# Fitting a minibinder to the Leishmania glycine cleavage H protein

A site that mixes nonpolar side chains, acidic groups and exposed backbone asks a binder to cover the greasy surface without stranding polar atoms away from water. The glycine cleavage system H protein of the Leishmania donovani species complex posed this problem for an 81-residue helical minibinder. All structures and binding outcomes here were computed predictions, not measurements.

Target sequence: MQCEDEITIGISSYAQENLGDVVYVSLPQVGDTVKAKDVIGEVESVKATSNVYSPVDGTITAVNENLKDQPGLVNQSPEEKGWLIKVKCSEIPKGLMDEAAYKKFLE

Starting binder: MSIEEALEELKEFVKEDPNAAPVYNAFMEFFEALKGGASKAELEELWRRINRAMNAYRTKSKEYKRIIRILLVKLYFEMQQ

A model of the two together, with the target as the first chain:
Amino acid sequence: MQCEDEITIGISSYAQENLGDVVYVSLPQVGDTVKAKDVIGEVESVKATSNVYSPVDGTITAVNENLKDQPGLVNQSPEEKGWLIKVKCSEIPKGLMDEAAYKKFLE
Amino acid sequence: MSIEEALEELKEFVKEDPNAAPVYNAFMEFFEALKGGASKAELEELWRRINRAMNAYRTKSKEYKRIIRILLVKLYFEMQQ
């Protein structure tokens, strides 16, 4: 599967109901490189701290700046205003170099 | 652990990492306003400032994270009263 799209990461309406009131959200920096299953954020609620994981290898392209001072948007508008992070999937450069040159470039 | 005890622990943490001072100051401003009977609207504005200060400060310290979680939960509860 070719991964060229930007993926928006959020908390579903069902999941936020189980969290309780969200009081703080930790977001990554735009430009950070991440691997699938990396912890890329944290959600602090009255009930618990919950990790946010990246579903893909990629680069952080956006964070929801509104959550930096209005974390309750996760509860109030989970599927619209309460999105957290956008990640663009990684691609290996095509035809740019052979395998040996590719490893040297990445080192 | 009480709010006052957590604030004192955060103050001590700032001595070891002065970059955390804006977070401590934001929590203290909120707490002083709470004790002085500030309106919910005033407390909500100060809560926004706490969140912004925390977002401007990065650490992997487990001690900091423990202290902050105590303060966030306890002060949020007080604001909802």

Each mutant was made from the best binder so far, called the parent, and changes were carried forward only where stated.

## K40R

Binder K40, on helix 3, had no lasting contact with the target. The K40R variant was predicted to bind about as well as the parent. Arginine made no stable contact either, so the interface probably never felt the change.

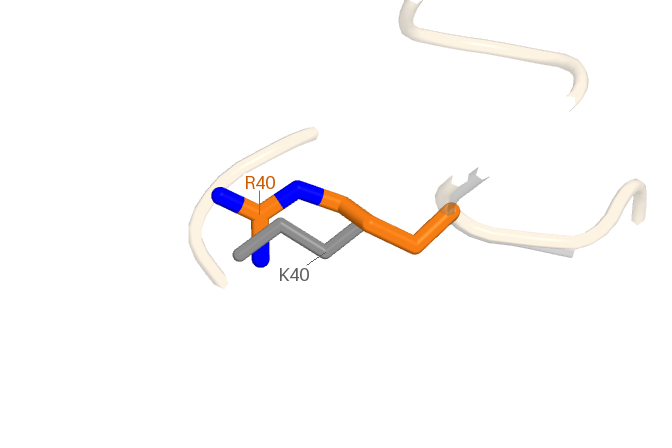
K40R, with the old side chain gray and the new orange; target residues, blue elsewhere, are too distant to appear. Dashes in these pictures mark polar contacts in a single prediction; the discussion ignores those that don't recur across predictions.

## N55H

Binder N55, on helix 3, lay against target Y24 and K68. In the model, the N55H form performed on a par with the parent. Histidine kept both contacts and hydrogen-bonded to the target's V25 backbone, but binder K65 lost its salt bridge to target E42, perhaps offsetting the gain.

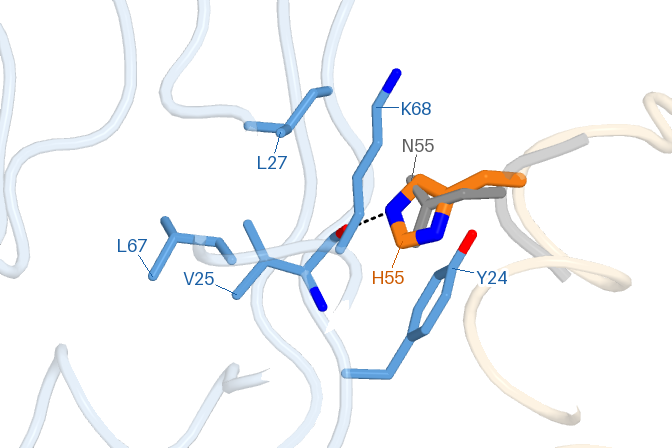
N55H beside target Y24, V25, L27 and K68.

## R48D

Binder R48, on helix 3, rested on target D69. Placed in the parent, R48D shifted predicted binding sharply downward. No reliable complex emerged, plausibly because the new carboxylate repelled the target's aspartate.

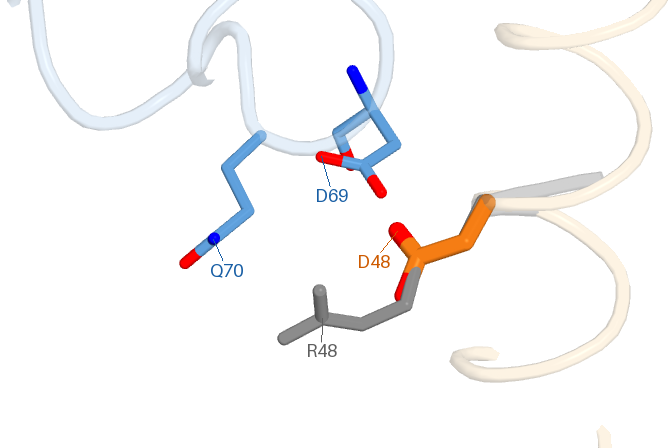
R48D overlaid on the parent's pose, near target D69 and Q70.

## R52K and M54L

On helix 3, binder R52 formed a salt bridge with target D69, and binder M54 touched target Y24. Applied together, R52K and M54L disfavored modelled binding. Lysine kept the bridge and leucine the packing, so the contacts did not explain the loss.

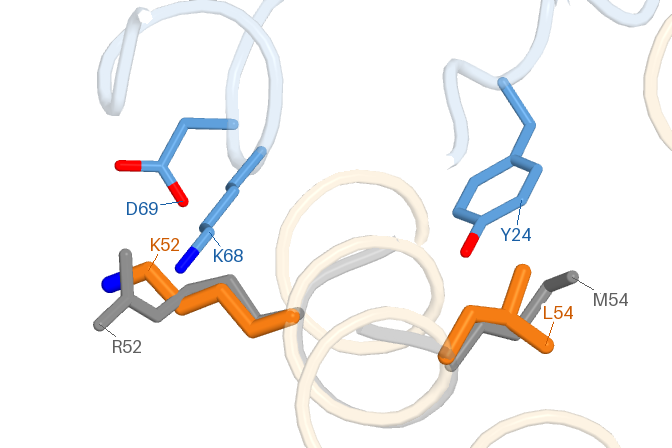
R52K and M54L with target Y24, K68 and D69.

## R48N and R69N

Binder R48 touched target D69, while binder R69, on helix 4, paired with target E44, hydrogen-bonded to the target's S45 backbone and met its A48. With R48N and R69N, predicted binding went down steeply. The binder could not be placed with confidence, possibly because two positive charges facing acidic residues were gone.

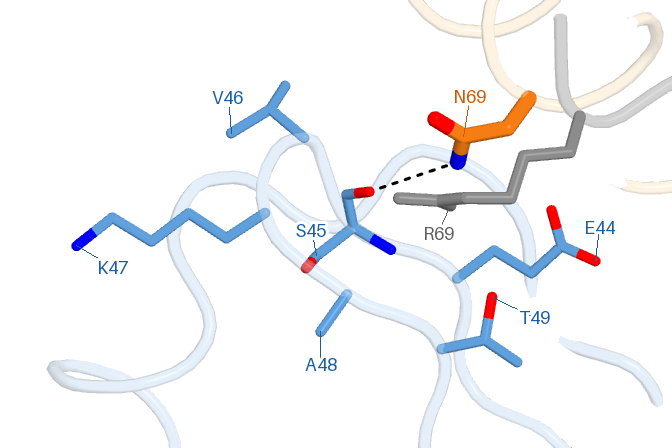
R69N near target E44, S45 and A48.

## K65R and R69H

On helix 4, binder K65 and R69 formed salt bridges with target E42 and E44, respectively. The variant carrying K65R and R69H was predicted to bind far worse. Its placement was uncertain. Histidine, shorter and mostly neutral, may have been a poor substitute for arginine, though neither change was tested alone.

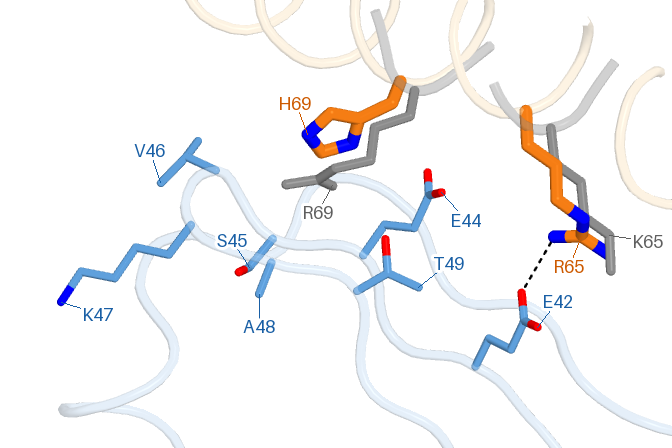
K65R and R69H near target E42, E44, S45 and A48.

## W47F

Binder W47, on helix 3, leaned on target V23. Against the target, the W47F form performed far better in the prediction, and it became the parent. Phenylalanine touched the same valine, so the contacts alone gave no explanation; the smaller ring may have fitted more comfortably.

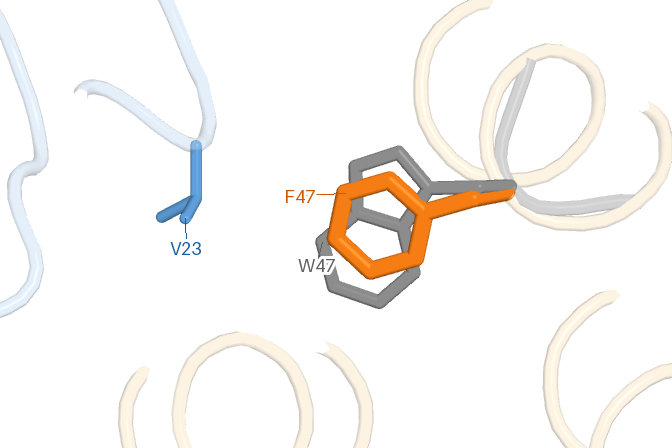
W47F beside target V23.

## Y76K

Binder Y76, on helix 4, covered target D21, V23 and V46 and hydrogen-bonded to that aspartate. Introduced into the parent, Y76K moved computed binding strongly in the unfavorable direction. No dependable pose remained. Although lysine could in principle pair with aspartate, it probably could not replace a broad ring over two valines.

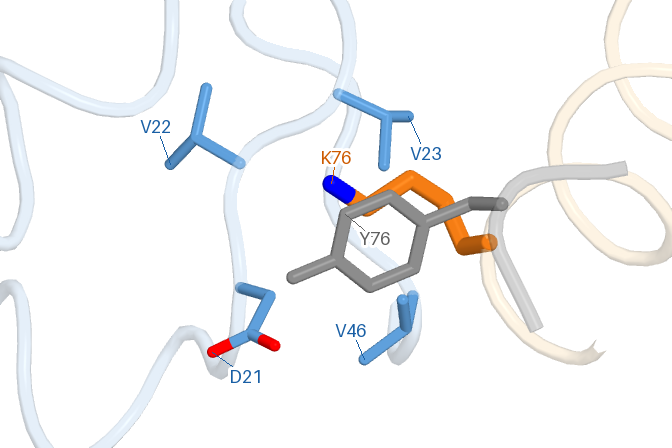
Y76K overlaid on the parent's pose, near target D21, V23 and V46.

## N55H with F47 present

In this parent, binder N55 touched target Y24 and K68 and hydrogen-bonded to the latter's backbone. Applied here, N55H was neutral for predicted binding. Histidine kept the packing and bonded to the target's V25 backbone instead, apparently an even trade.

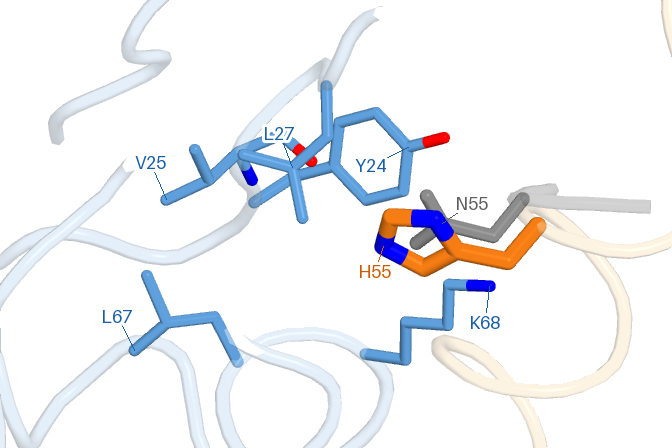
N55H among target Y24, V25, L27 and K68.

## R58Q and Y76W

Binder R58, in a loop, only grazed target L27 and Q29, whereas binder Y76 engaged target D21, V23 and V46. With R58Q and Y76W, expected binding fell a long way. The model found no convincing arrangement. Tryptophan's bulk and missing hydroxyl offered a plausible cause, but a contribution from R58Q could not be excluded.

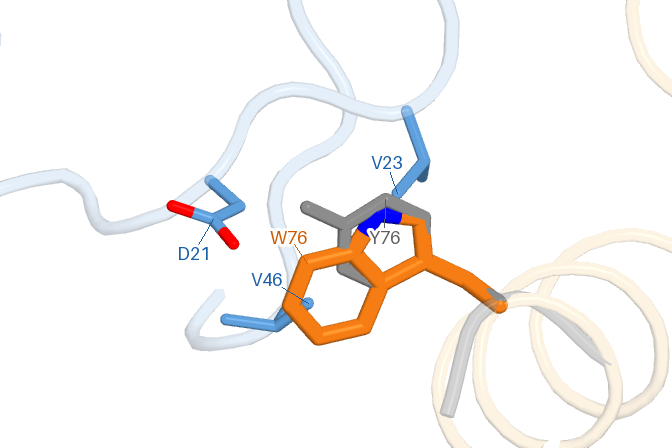
Y76W overlaid on the parent's pose, with target D21, V23 and V46.

## F77L

Binder F77, on helix 4, sat against target V46. The F77L variant was predicted to bind about as well as the parent. Leucine scarcely reached that valine, but binder V73 now packed against it, perhaps compensating.

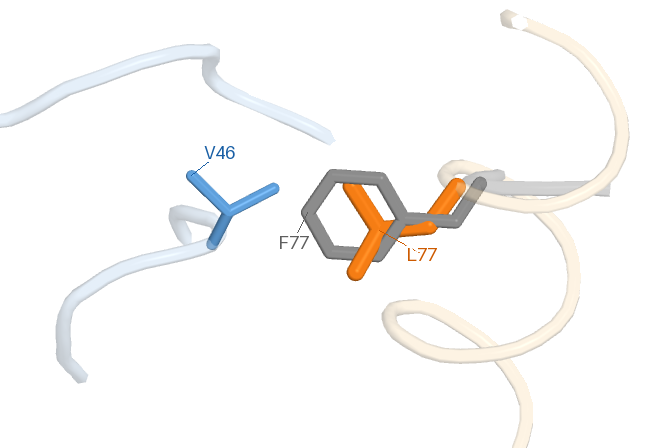
F77L beside target V46.

## N55H and F77L

Binder N55 contacted target Y24 and K68, and binder F77 contacted target V46. The form combining N55H and F77L performed better in the model and became the parent. Histidine touched target Y24, K68 and now L27, and bonded to the target's V25 backbone. Binder V73 again met target V46, which leucine only brushed. Neither change had helped alone, so small packing adjustments may have added up.

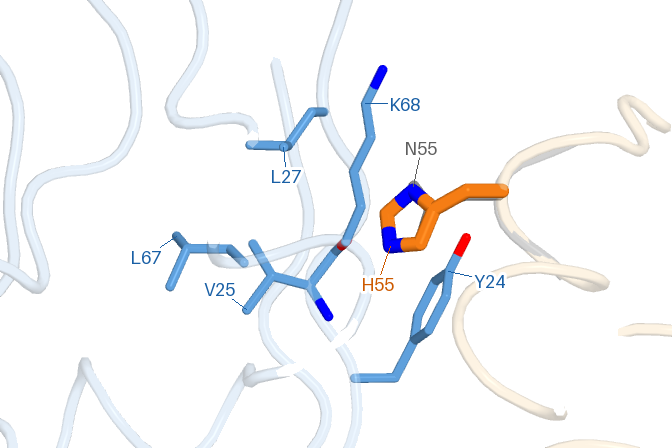
N55H in the double mutant, with target Y24, V25, L27 and K68.

## K65Q and L72W

Binder K65 now only skimmed target E42, while binder L72, on helix 4, nestled against target V23 and Y24. Placed in the parent, K65Q and L72W shifted predicted binding very unfavorably. No trustworthy pose resulted. Tryptophan may have overcrowded the nonpolar patch, although the accompanying loss of charge could also have mattered.

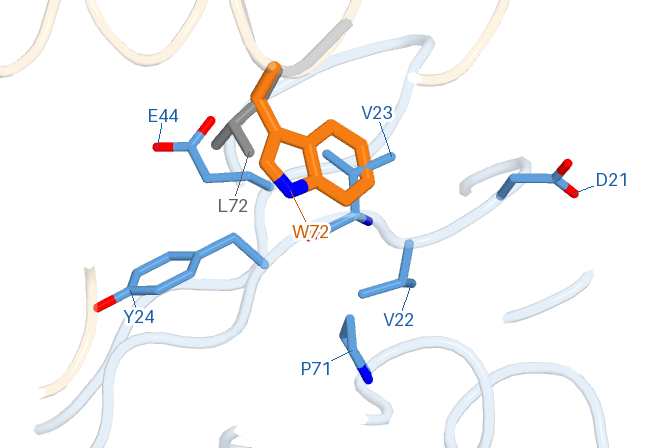
L72W overlaid on the parent's pose, near target V23, Y24 and E44.

## M54L

Binder M54 lay on target Y24. Applied alone, M54L was binding-neutral in the model. Leucine preserved that contact, and binder H55 gained a hydrogen bond to the target's K68 backbone. This suggested that R52K had caused the earlier paired loss, though the parent had since changed.

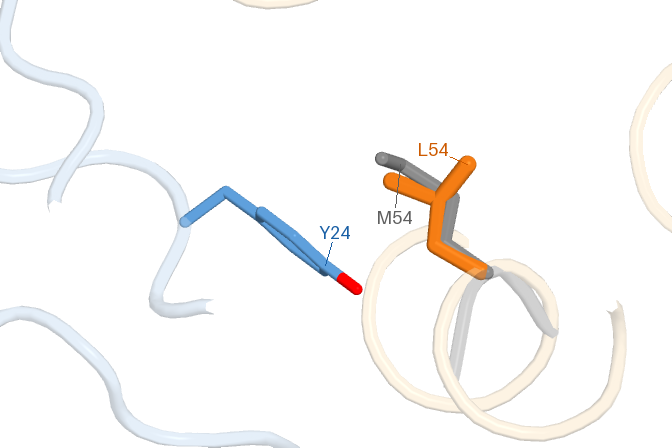
M54L beside target Y24.

## L72V

Binder L72 spanned target V23 and Y24. With L72V, predicted binding dropped greatly. Valine reached only target V23, which lost both its packing with binder F47 and its backbone hydrogen bond with binder N51. Although binder H55 gained a bond to the target's K68 backbone, the shorter side chain seemed to unsettle the wider interface.

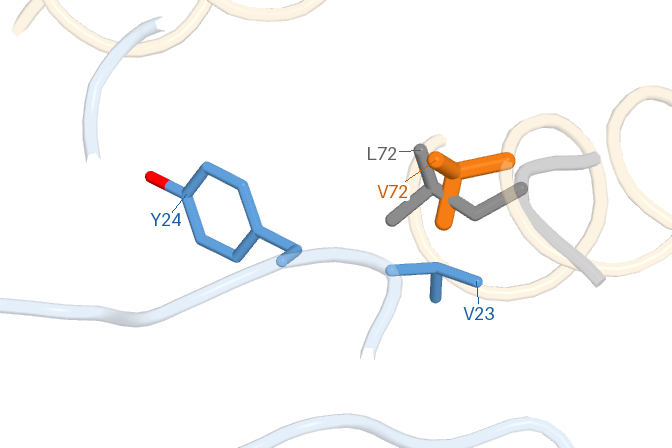
L72V with target V23 and Y24.

## N25D

Binder N25, on helix 2, made no persistent target contact. The N25D variant was expected to bind about as well as the parent. Aspartate also stayed clear of the target, presumably too far away for its charge to matter.

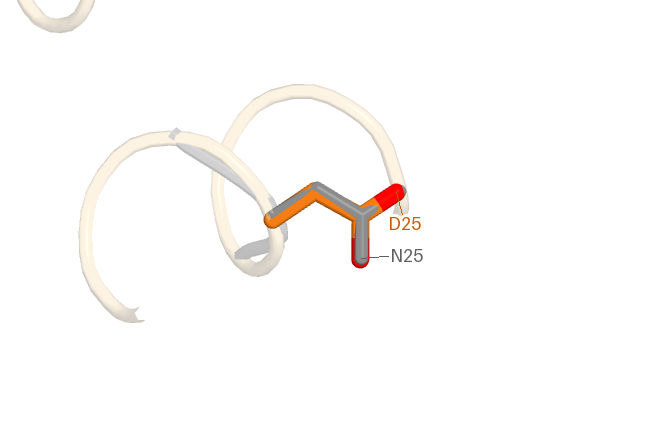
N25D, with no target residue near enough to draw.

## K65T

Binder K65 made only glancing contact with target E42. Against the target, the K65T form was predicted to perform worse than the parent. Threonine held no stable contact, and binder L72 lost touch with target V23. Even a loosely paired lysine may have helped position helix 4 through electrostatic attraction.

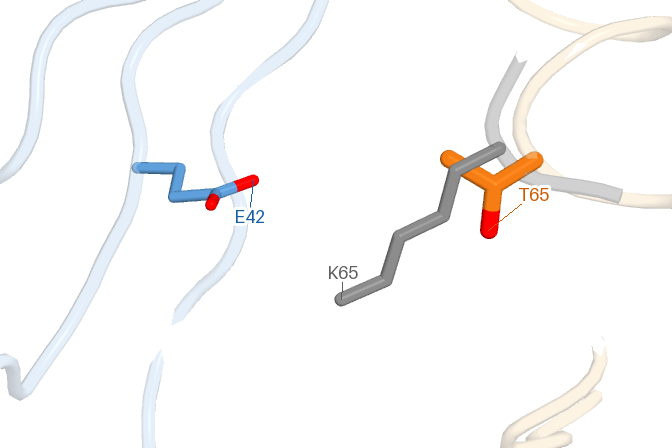
K65T near target E42.

## The final design: W47F, N55H and F77L

The best design carried W47F, N55H and F77L. It had a confidently modelled interface and was predicted to bind far better than the starting binder.

Final binder: MSIEEALEELKEFVKEDPNAAPVYNAFMEFFEALKGGASKAELEELFRRINRAMHAYRTKSKEYKRIIRILLVKLYLEMQQ

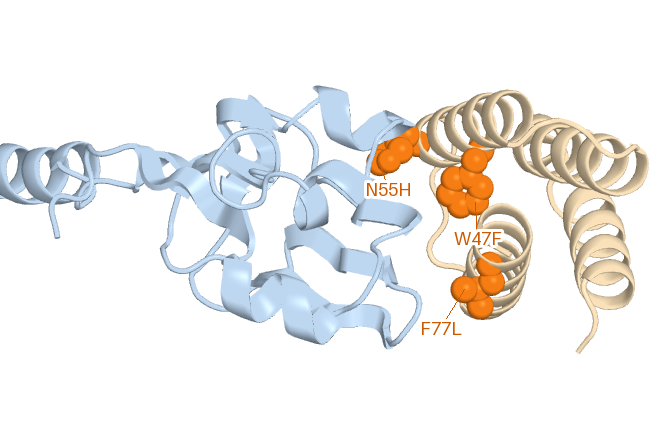
The final complex, with the target pale blue, the binder pale orange and the changed side chains as orange spheres.

## What this target wants from a binder

The predictions favored closely fitted nonpolar side chains from helices 3 and 4 over target V23, Y24 and V46. On the binder, this meant phenylalanine rather than tryptophan at 47, leucine at 72 and tyrosine at 76, whose hydroxyl could also serve target D21. Position 54 accepted methionine or leucine, and H55 helped only together with L77.

Around that patch, the favored design bonded to target backbone through binder N51, H55 and R69. It also met acidic groups with positive charge: binder R48 and R52 at target D69, binder R69 at target E44, and binder K65 near target E42. The predictions argued against reversing or removing these charges, resizing binder L72 or replacing binder Y76, although some of that evidence came only from paired changes.